User: How does a binder cover a greasy, mostly helical surface with charged side chains around its rim? That is the problem at this site on a bacterial integron cassette protein with a VCH-CASS1 chain domain.

Target sequence: MAVSVNEVEVLKEHFLKVVERSEHLSTNVNEIIYPLLGFIILTMDEQSDIQVRSGDTETGNMLWFTTNGKRYAFRYEADEQSIVIRKGNFTGQLIAKVNNSTSTHDLKIIFNQL

Starting minibinder: MSKLVEEYVEKLIEEMKEDVKGLSPEERFKARFDRYREVALEIAKAFRSGKITEDPLDFAEDFNELALERIAELEAEEEQ

A model of the two together, with the target as the first chain:
Amino acid sequence: MAVSVNEVEVLKEHFLKVVERSEHLSTNVNEIIYPLLGFIILTMDEQSDIQVRSGDTETGNMLWFTTNGKRYAFRYEADEQSIVIRKGNFTGQLIAKVNNSTSTHDLKIIFNQL
Amino acid sequence: MSKLVEEYVEKLIEEMKEDVKGLSPEERFKARFDRYREVALEIAKAFRSGKITEDPLDFAEDFNELALERIAELEAEEEQ
Repeated sequence: MAVSVNEVEVLKEHFLKVVERSEHLSTNVNEIIYPLLGFIILTMDEQSDIQVRSGDTETGNMLWFTTNGKRYAFRYEADEQSIVIRKGNFTGQLIAKVNNSTSTHDLKIIFNQL
Repeated sequence: MSKLVEEYVEKLIEEMKEDVKGLSPEERFKARFDRYREVALEIAKAFRSGKITEDPLDFAEDFNELALERIAELEAEEEQ
């Protein structure tokens, strides 16, 4: 179930849940989530919102944002030990996989191609 | 790196220090993330109002890079 998220408190709760698993944040992505959030917020389309959907017990929550009129999906995937970025939805074109080894410059390159 | 980036990062770090006082390690992480989001939203408002005229991707790279470095320093200090 996807919901629109525009308020500061609701965005906070939902974005943390995208990267959170069960009782603890994954240590593979607990650093990259800061610059990732920064790039999302600073590049998202002004009239758009961020949407989230709850995952089941084996998957994290899912997040969508829109930039340059195009929609992208983010989800932590444990088998990849990374946050996976796809175009459109989770069956869409793979854009990137990011984790704590990803530099902020690499993130800029990724976001510049969106 | 622009002076505005440095100013926003200084604001971020000062506010994070206050937010995490008295919190457990798990609570501190969530508080730092919340503050990071709040400051990023302030920056976005500043872009939309025309107060920042730099390229958003360059600004975001510089802000995120410096902020991540300063957060790591803050976390290291808390462990000592």

Expert: It has to bury nonpolar surface while leaving charges either paired or in water. Every structure and outcome here is computed rather than measured.

The binder's second helix lies across a hydrophobic patch that includes target Phe15, Tyr34, Leu37 and Ile41, while its third helix reaches target Phe39 and Lys108. Each trial mutates the running best, initially the starting binder, and is compared with it.

User: In the second helix, Asp34 forms a salt bridge with target Lys12, and Arg37 touches target Leu11 and Leu37 while hydrogen bonding to the target backbone at Val8. What about Asp34 to Glu with Arg37 to Phe?

Expert: Predicted binding is essentially unchanged, so neither is kept. Phe37 adds contact with target Ile41, but the salt bridge and hydrogen bond disappear. The gain and losses may cancel.

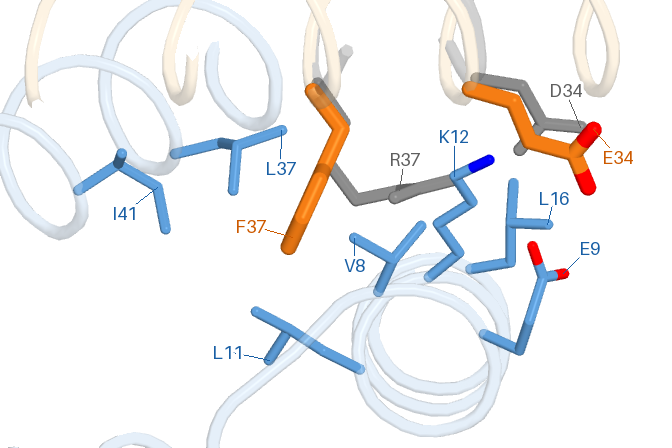
Arg37 to Phe and Asp34 to Glu, old side chains gray and new ones orange, with target residues including Val8, Lys12 and Ile41 in blue. In every panel, a dashed line is a polar contact in that particular model; the discussion ignores those that don't recur across predictions.

User: Further along that helix, Leu41 rests against target Ile41. What does Leu41 to Phe do?

Expert: It ranks about the same and is set aside. The ring also reaches target Val8 and Lys12, but wider coverage apparently is not enough here.

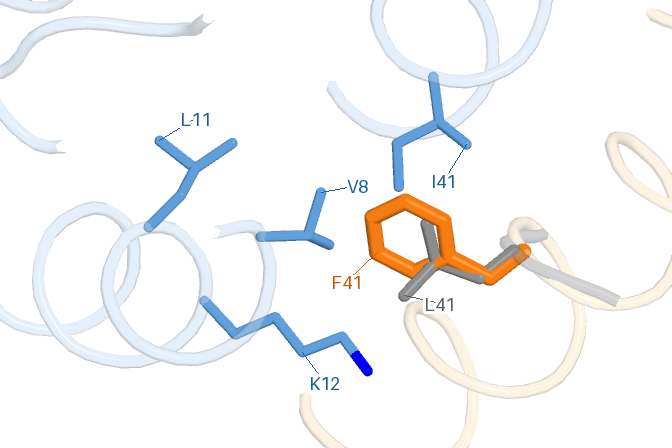
Leu41 to Phe beside target Val8, Leu11, Lys12 and Ile41.

User: In the third helix, Glu65 hydrogen bonds to target Thr104 and Ile71 touches target Tyr34. How do Glu65 to Leu and Ile71 to Val fare?

Expert: Predicted binding is reduced, and both are dropped. Leu65 still meets target Thr104 but cannot make the hydrogen bond, and the shorter Val71 has no consistent target contact. Either loss could be responsible.

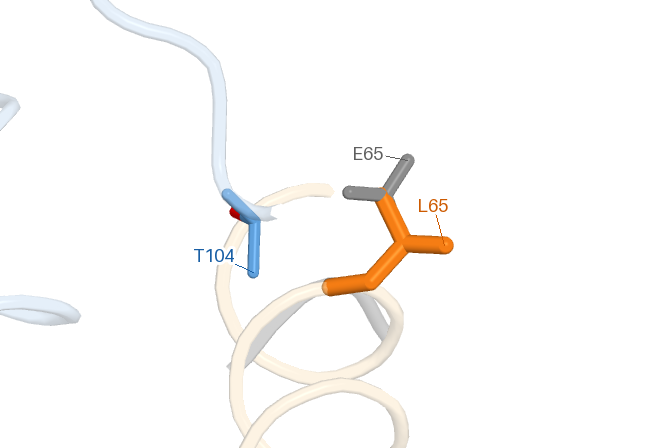
Glu65 to Leu beside target Thr104.

User: Ala40, in the second helix, sits against target Ile41. What happens with Ala40 to Ser?

Expert: The modelled interface improves, making this the running best. Serine adds a hydroxyl with little bulk, yet it touches the same target residue, so the contacts do not explain the gain.

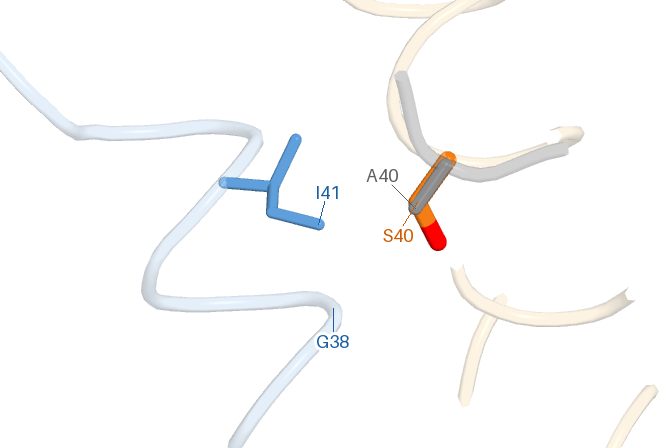
Ala40 to Ser near target Gly38 and Ile41.

User: Ser40 touches target Ile41, and nearby Ile43 meets target Leu42. What about Ser40 to Lys with Ile43 to Val?

Expert: The pair comes out behind in the prediction and is discarded. Lys40 shifts to target Gly38, Val43 only grazes target Leu42, and binder Arg37 loses its hydrogen bond to the target backbone. Looser coverage of the hydrophobic surface is a plausible cause.

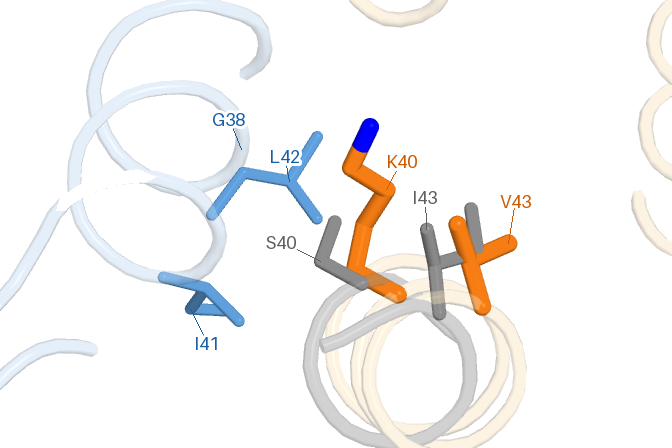
Ser40 to Lys and Ile43 to Val with target Gly38, Ile41 and Leu42.

User: Phe33, in the second helix, nestles among target Phe15, Leu16, Ile33, Tyr34 and Leu37. Glu61, in the third, hydrogen bonds to target His105 and pairs with target Lys108. What follows from Phe33 to Asp and Glu61 to Asp?

Expert: The design ranks far worse, and the running best stands. The binder cannot be placed reliably, so its new contacts are unknown. Putting a carboxylate into a hydrophobic patch is probably costly, although the shortening at position 61 may contribute.

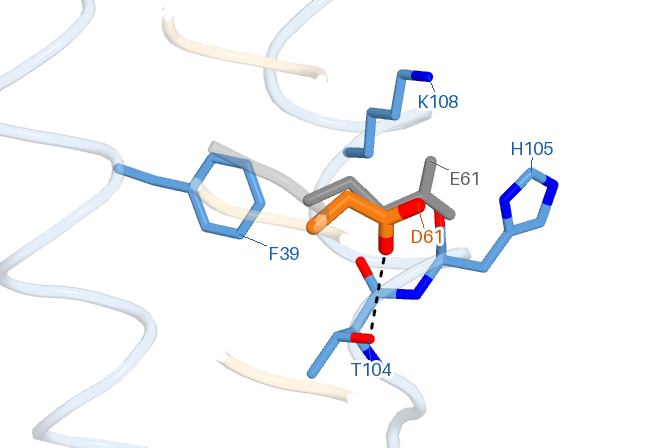
Glu61 to Asp with target Phe39, Thr104, His105 and Lys108.

User: Lys30, in the second helix, has no lasting target contact, and Leu68, in the third, just brushes target Glu31 and Tyr34. What about Lys30 to Ala and Leu68 to Met?

Expert: Predicted binding is improved, and both carry forward. Met68 settles against target Glu31, Tyr34 and Pro35, Ala30 grazes target Leu16, and binder Phe29 gains target Leu16 and Val19. Flexible methionine may fit more closely, or removing the lysine may give its neighbor room.

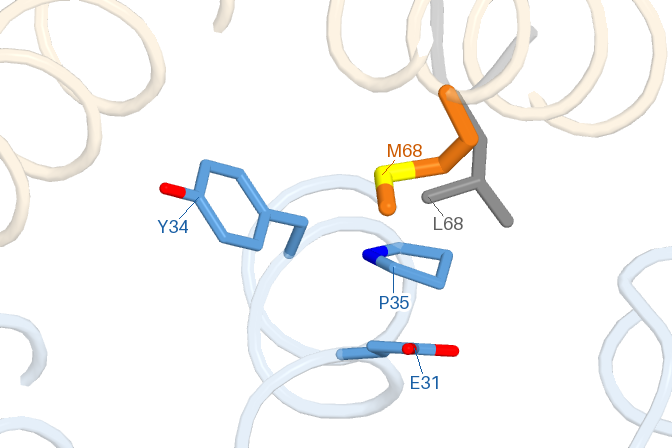
Leu68 to Met beside target Glu31, Tyr34 and Pro35.

User: Asp34 pairs with target Lys12 but lies near the like charge of target Glu9, while Glu61 still engages target His105 and Lys108. How do Asp34 to Tyr and Glu61 to Gln do?

Expert: The modelled interface deteriorates, so neither stays. Tyr34 touches target Lys12, Gln61 moves its hydrogen bond to target Thr104, and neither forms a salt bridge. The bulky ring or the move away from target His105 might be at fault, but the two effects cannot be separated.

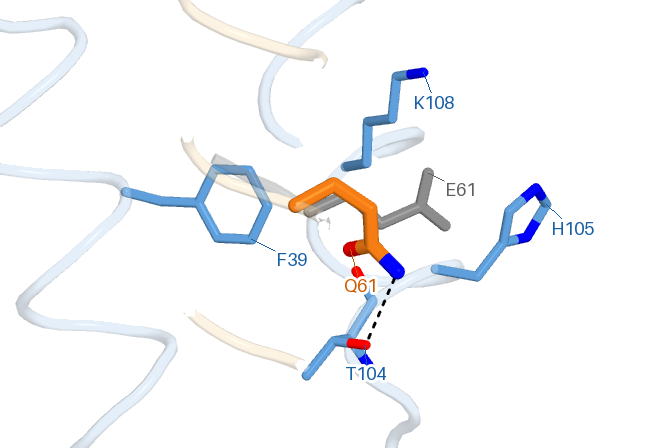
Glu61 to Gln among target Thr104, His105 and Lys108.

User: And Asp34 to Ser alone, at that spot beside target Glu9 and Lys12?

Expert: It comes out level and is not adopted. Serine still touches target Lys12 but has no charge, so losing an attraction may be offset by relieving a repulsion.

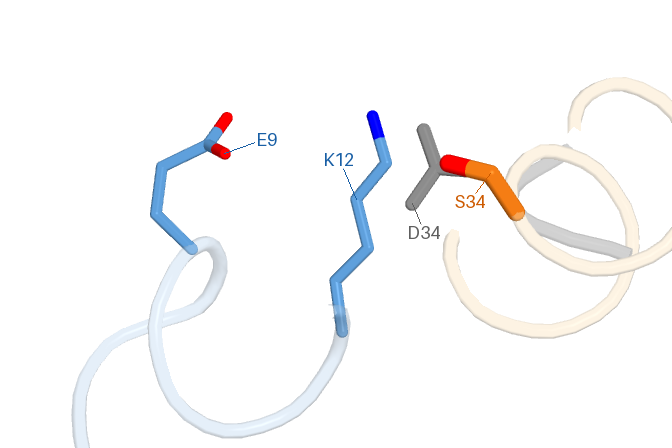
Asp34 to Ser with target Glu9 and Lys12.

User: Arg37 now pairs with target Glu9 but sits close to the positive target Lys12. Leu41 touches target Val3 and Val5, and Asn64, in the third helix, meets target Pro35 and Phe39. What about Arg37 to Ile, Leu41 to Phe and Asn64 to Gly?

Expert: Together they come out ahead in the prediction and join the running best. Ile37 contacts target Leu11, Lys12 and Leu37, Phe41 covers target Val8, Leu11 and Ile41, and Gly64 makes only faint contact. Binder Glu38 gains a salt bridge to target Lys12. A more continuous nonpolar face may help, but no single mutation can be credited, and Phe41 alone made no difference earlier.

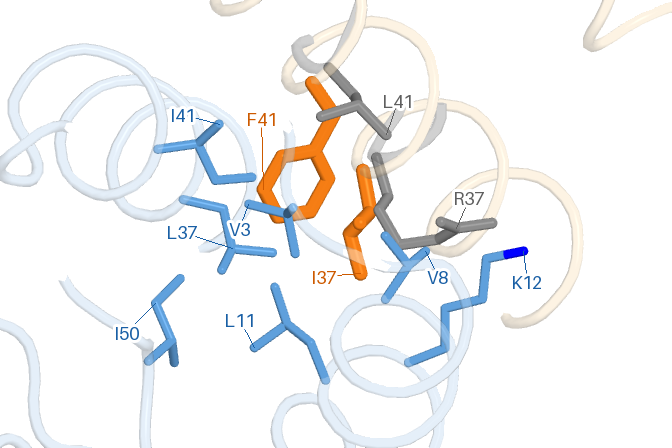
Arg37 to Ile and Leu41 to Phe against target Val8, Leu11, Lys12, Leu37 and Ile41.

User: Phe33 contacts target Phe15, Leu16, Ile33 and Leu37, and Asp34 now touches target Lys12 without a salt bridge. What do Phe33 to Leu and Asp34 to Ala give?

Expert: The design ranks better, and both are kept. Leu33 fits among target Phe15, Ile33, Tyr34 and Leu37, Ala34 stays against target Lys12, and binder Phe29 and Arg32 gain contacts. Leucine may let the helix seat more snugly, and an unpaired aspartate may be worth shedding.

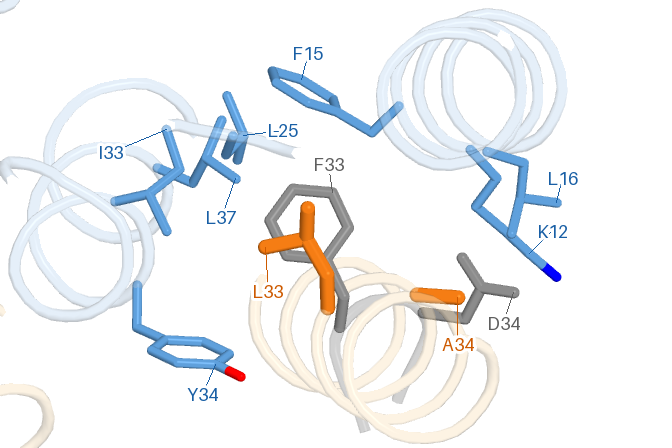
Phe33 to Leu and Asp34 to Ala with target Lys12, Phe15, Ile33, Tyr34 and Leu37.

User: With Ala34 against target Lys12 and Ile71 against target Tyr34, what about Ala34 to Ile and Ile71 to Met?

Expert: Predicted binding holds steady, and the running best stays. Ile34 also reaches target Leu16 and Met71 keeps the old contact, but binder Phe29 loses target Ile33. This looks like an even trade.

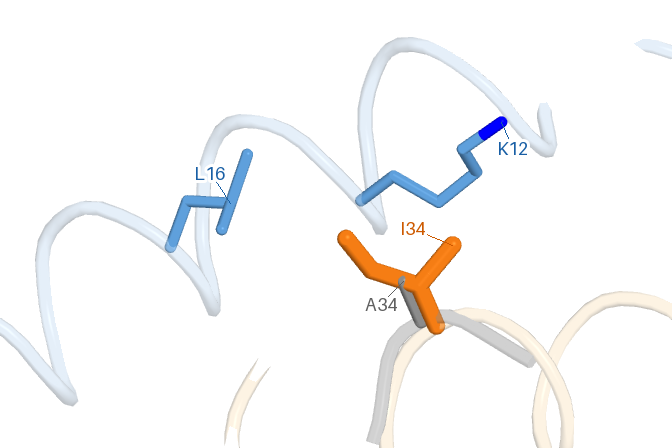
Ala34 to Ile beside target Lys12 and Leu16.

User: In the second helix, Arg32 leans on target Tyr34 and Ser40 on target Ile41. How do Arg32 to Lys and Ser40 to Glu fare?

Expert: The ranking hardly moves, so both are left behind. Lys32 only skims target Tyr34, while Glu40 touches target Gly38 and Ile41. Position 40 seems able to accept a longer side chain if it stays against target Ile41.

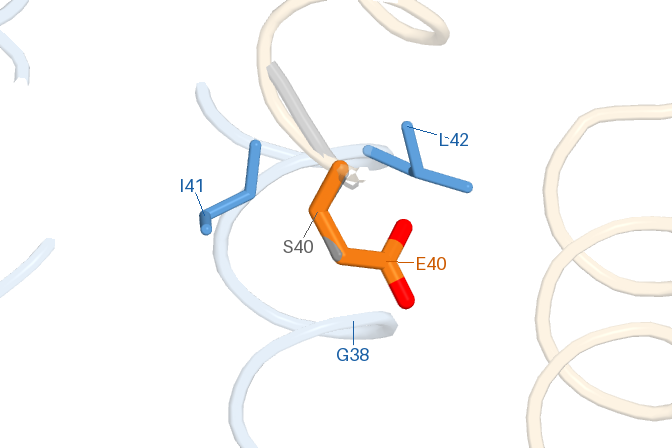
Ser40 to Glu near target Gly38, Ile41 and Leu42.

User: In the third helix, Leu57 contacts target Phe39, Phe111 and Asn112, and Glu61 has its polar links to target His105 and Lys108. What about Leu57 to Ile with Glu61 to Lys?

Expert: Predicted binding is about the same, and neither is retained. Ile57 trades target Phe39 for Thr43 and Lys108. Lys61 loses the hydrogen bond and salt bridge but still lies along target Thr104, His105 and Lys108. Contact there may matter more than charge, unless Ile57 compensates.

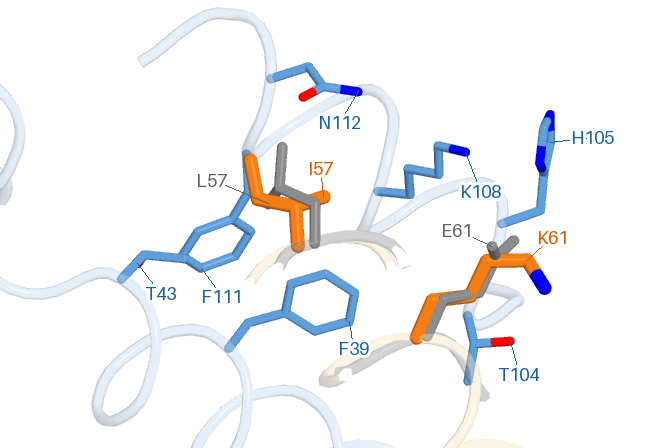
Leu57 to Ile and Glu61 to Lys with target Phe39, Thr43, His105, Lys108 and Phe111.

User: In the second helix, Phe29 spans target Val19, Leu25, Asn30, Ile33 and Tyr34, Leu33 occupies the patch around target Phe15, and Lys45 has no stable target partner. What of Phe29 to Ile, Leu33 to Lys and Lys45 to Met?

Expert: This combination ranks worse and is dropped. Ile29 keeps only a light touch on target Tyr34, Lys33 leaves target Phe15, Ile33 and Leu37 to lie by Val19 and Tyr34, and Met45 reaches target Met1. Lost hydrophobic packing at binder positions 29 and 33 is the likeliest reason.

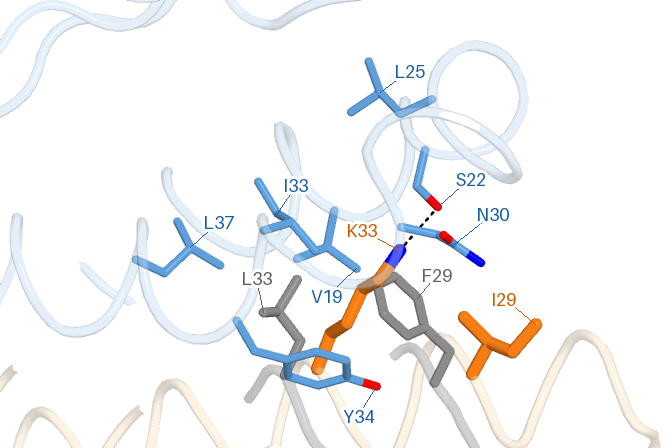
Leu33 to Lys and Phe29 to Ile among target Val19, Leu25, Ile33, Tyr34 and Leu37.

User: Arg32 touches target Tyr34, as does Leu33, which also meets target Phe15, Ile33 and Leu37. What about Arg32 to Leu and Leu33 to Val?

Expert: The modelled interface is comparable, and the running best is unchanged. Leu32 keeps target Tyr34, and Val33 holds only target Phe15 and Tyr34. A smaller side chain seems tolerable at position 33 if it stays nonpolar.

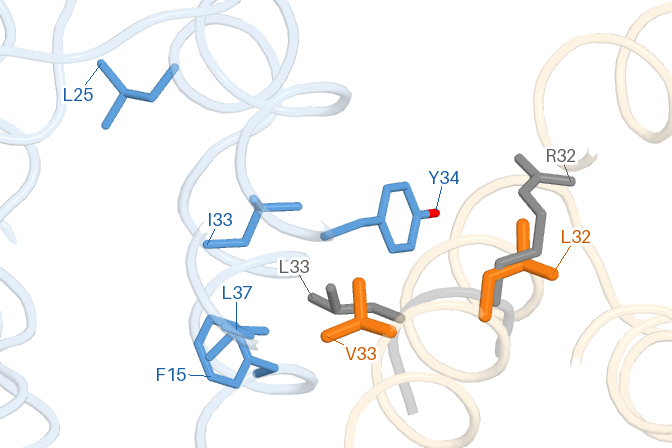
Leu33 to Val and Arg32 to Leu with target Phe15, Ile33, Tyr34 and Leu37.

User: Met68 lies against target Glu31 and Pro35. What does Met68 to Ile do?

Expert: Predicted binding is effectively unchanged, so methionine stays. Ile68 retains only target Pro35, suggesting that the contact with target Glu31 contributes little.

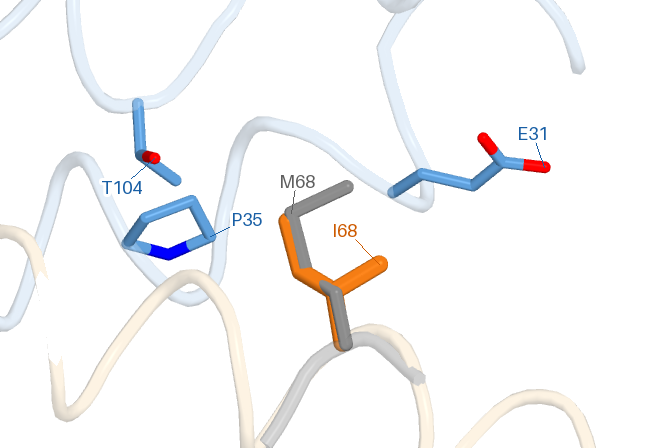
Met68 to Ile near target Glu31, Pro35 and Thr104.

User: Which design is best overall?

Expert: It combines Lys30 to Ala, Phe33 to Leu, Asp34 to Ala, Arg37 to Ile, Ala40 to Ser, Leu41 to Phe, Asn64 to Gly and Leu68 to Met. It ranks far better than the start, with a confidently predicted interface.

Final sequence: MSKLVEEYVEKLIEEMKEDVKGLSPEERFAARLARYIEVSFEIAKAFRSGKITEDPLDFAEDFGELAMERIAELEAEEEQ

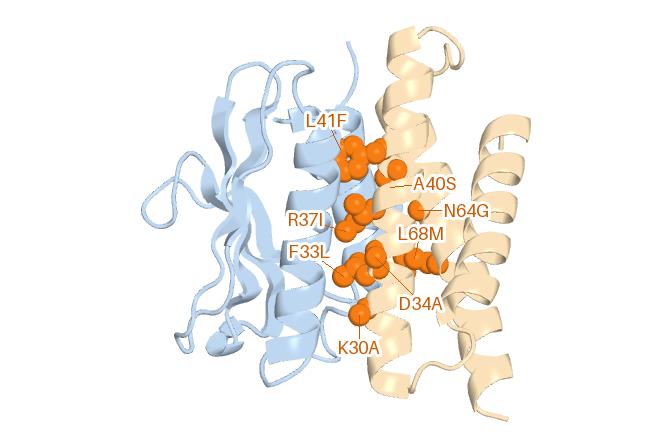
The whole final complex, target pale blue and binder pale orange, with side chains that differ from the start as orange spheres.

User: So what does this target want from a binder?

Expert: The predictions favor a nonpolar face on the second helix: Phe29 over target Val19 and Leu25, Leu33 between target Phe15 and Tyr34, and Ile37 and Phe41 around target Leu11. Serine suits binder position 40, beside target Ile41, and position 34 needs no charge. Binder Ile43 covers target Leu42.

On the third helix, they favor nonpolar side chains at 57, 68 and 71, against target Phe111, Pro35 and Tyr34 respectively. At the rim, binder Glu38 pairs with target Lys12, and Asp58 and Glu61 with target Lys108, though Glu61's charge appears replaceable.

They disfavor charge at binder position 33 above all. Designs with lysine at 40, tyrosine at 34 plus glutamine at 61, leucine at 65, or smaller side chains at 29, 43 or 71 also fall behind, but those mutations come in groups, so each warning is tentative.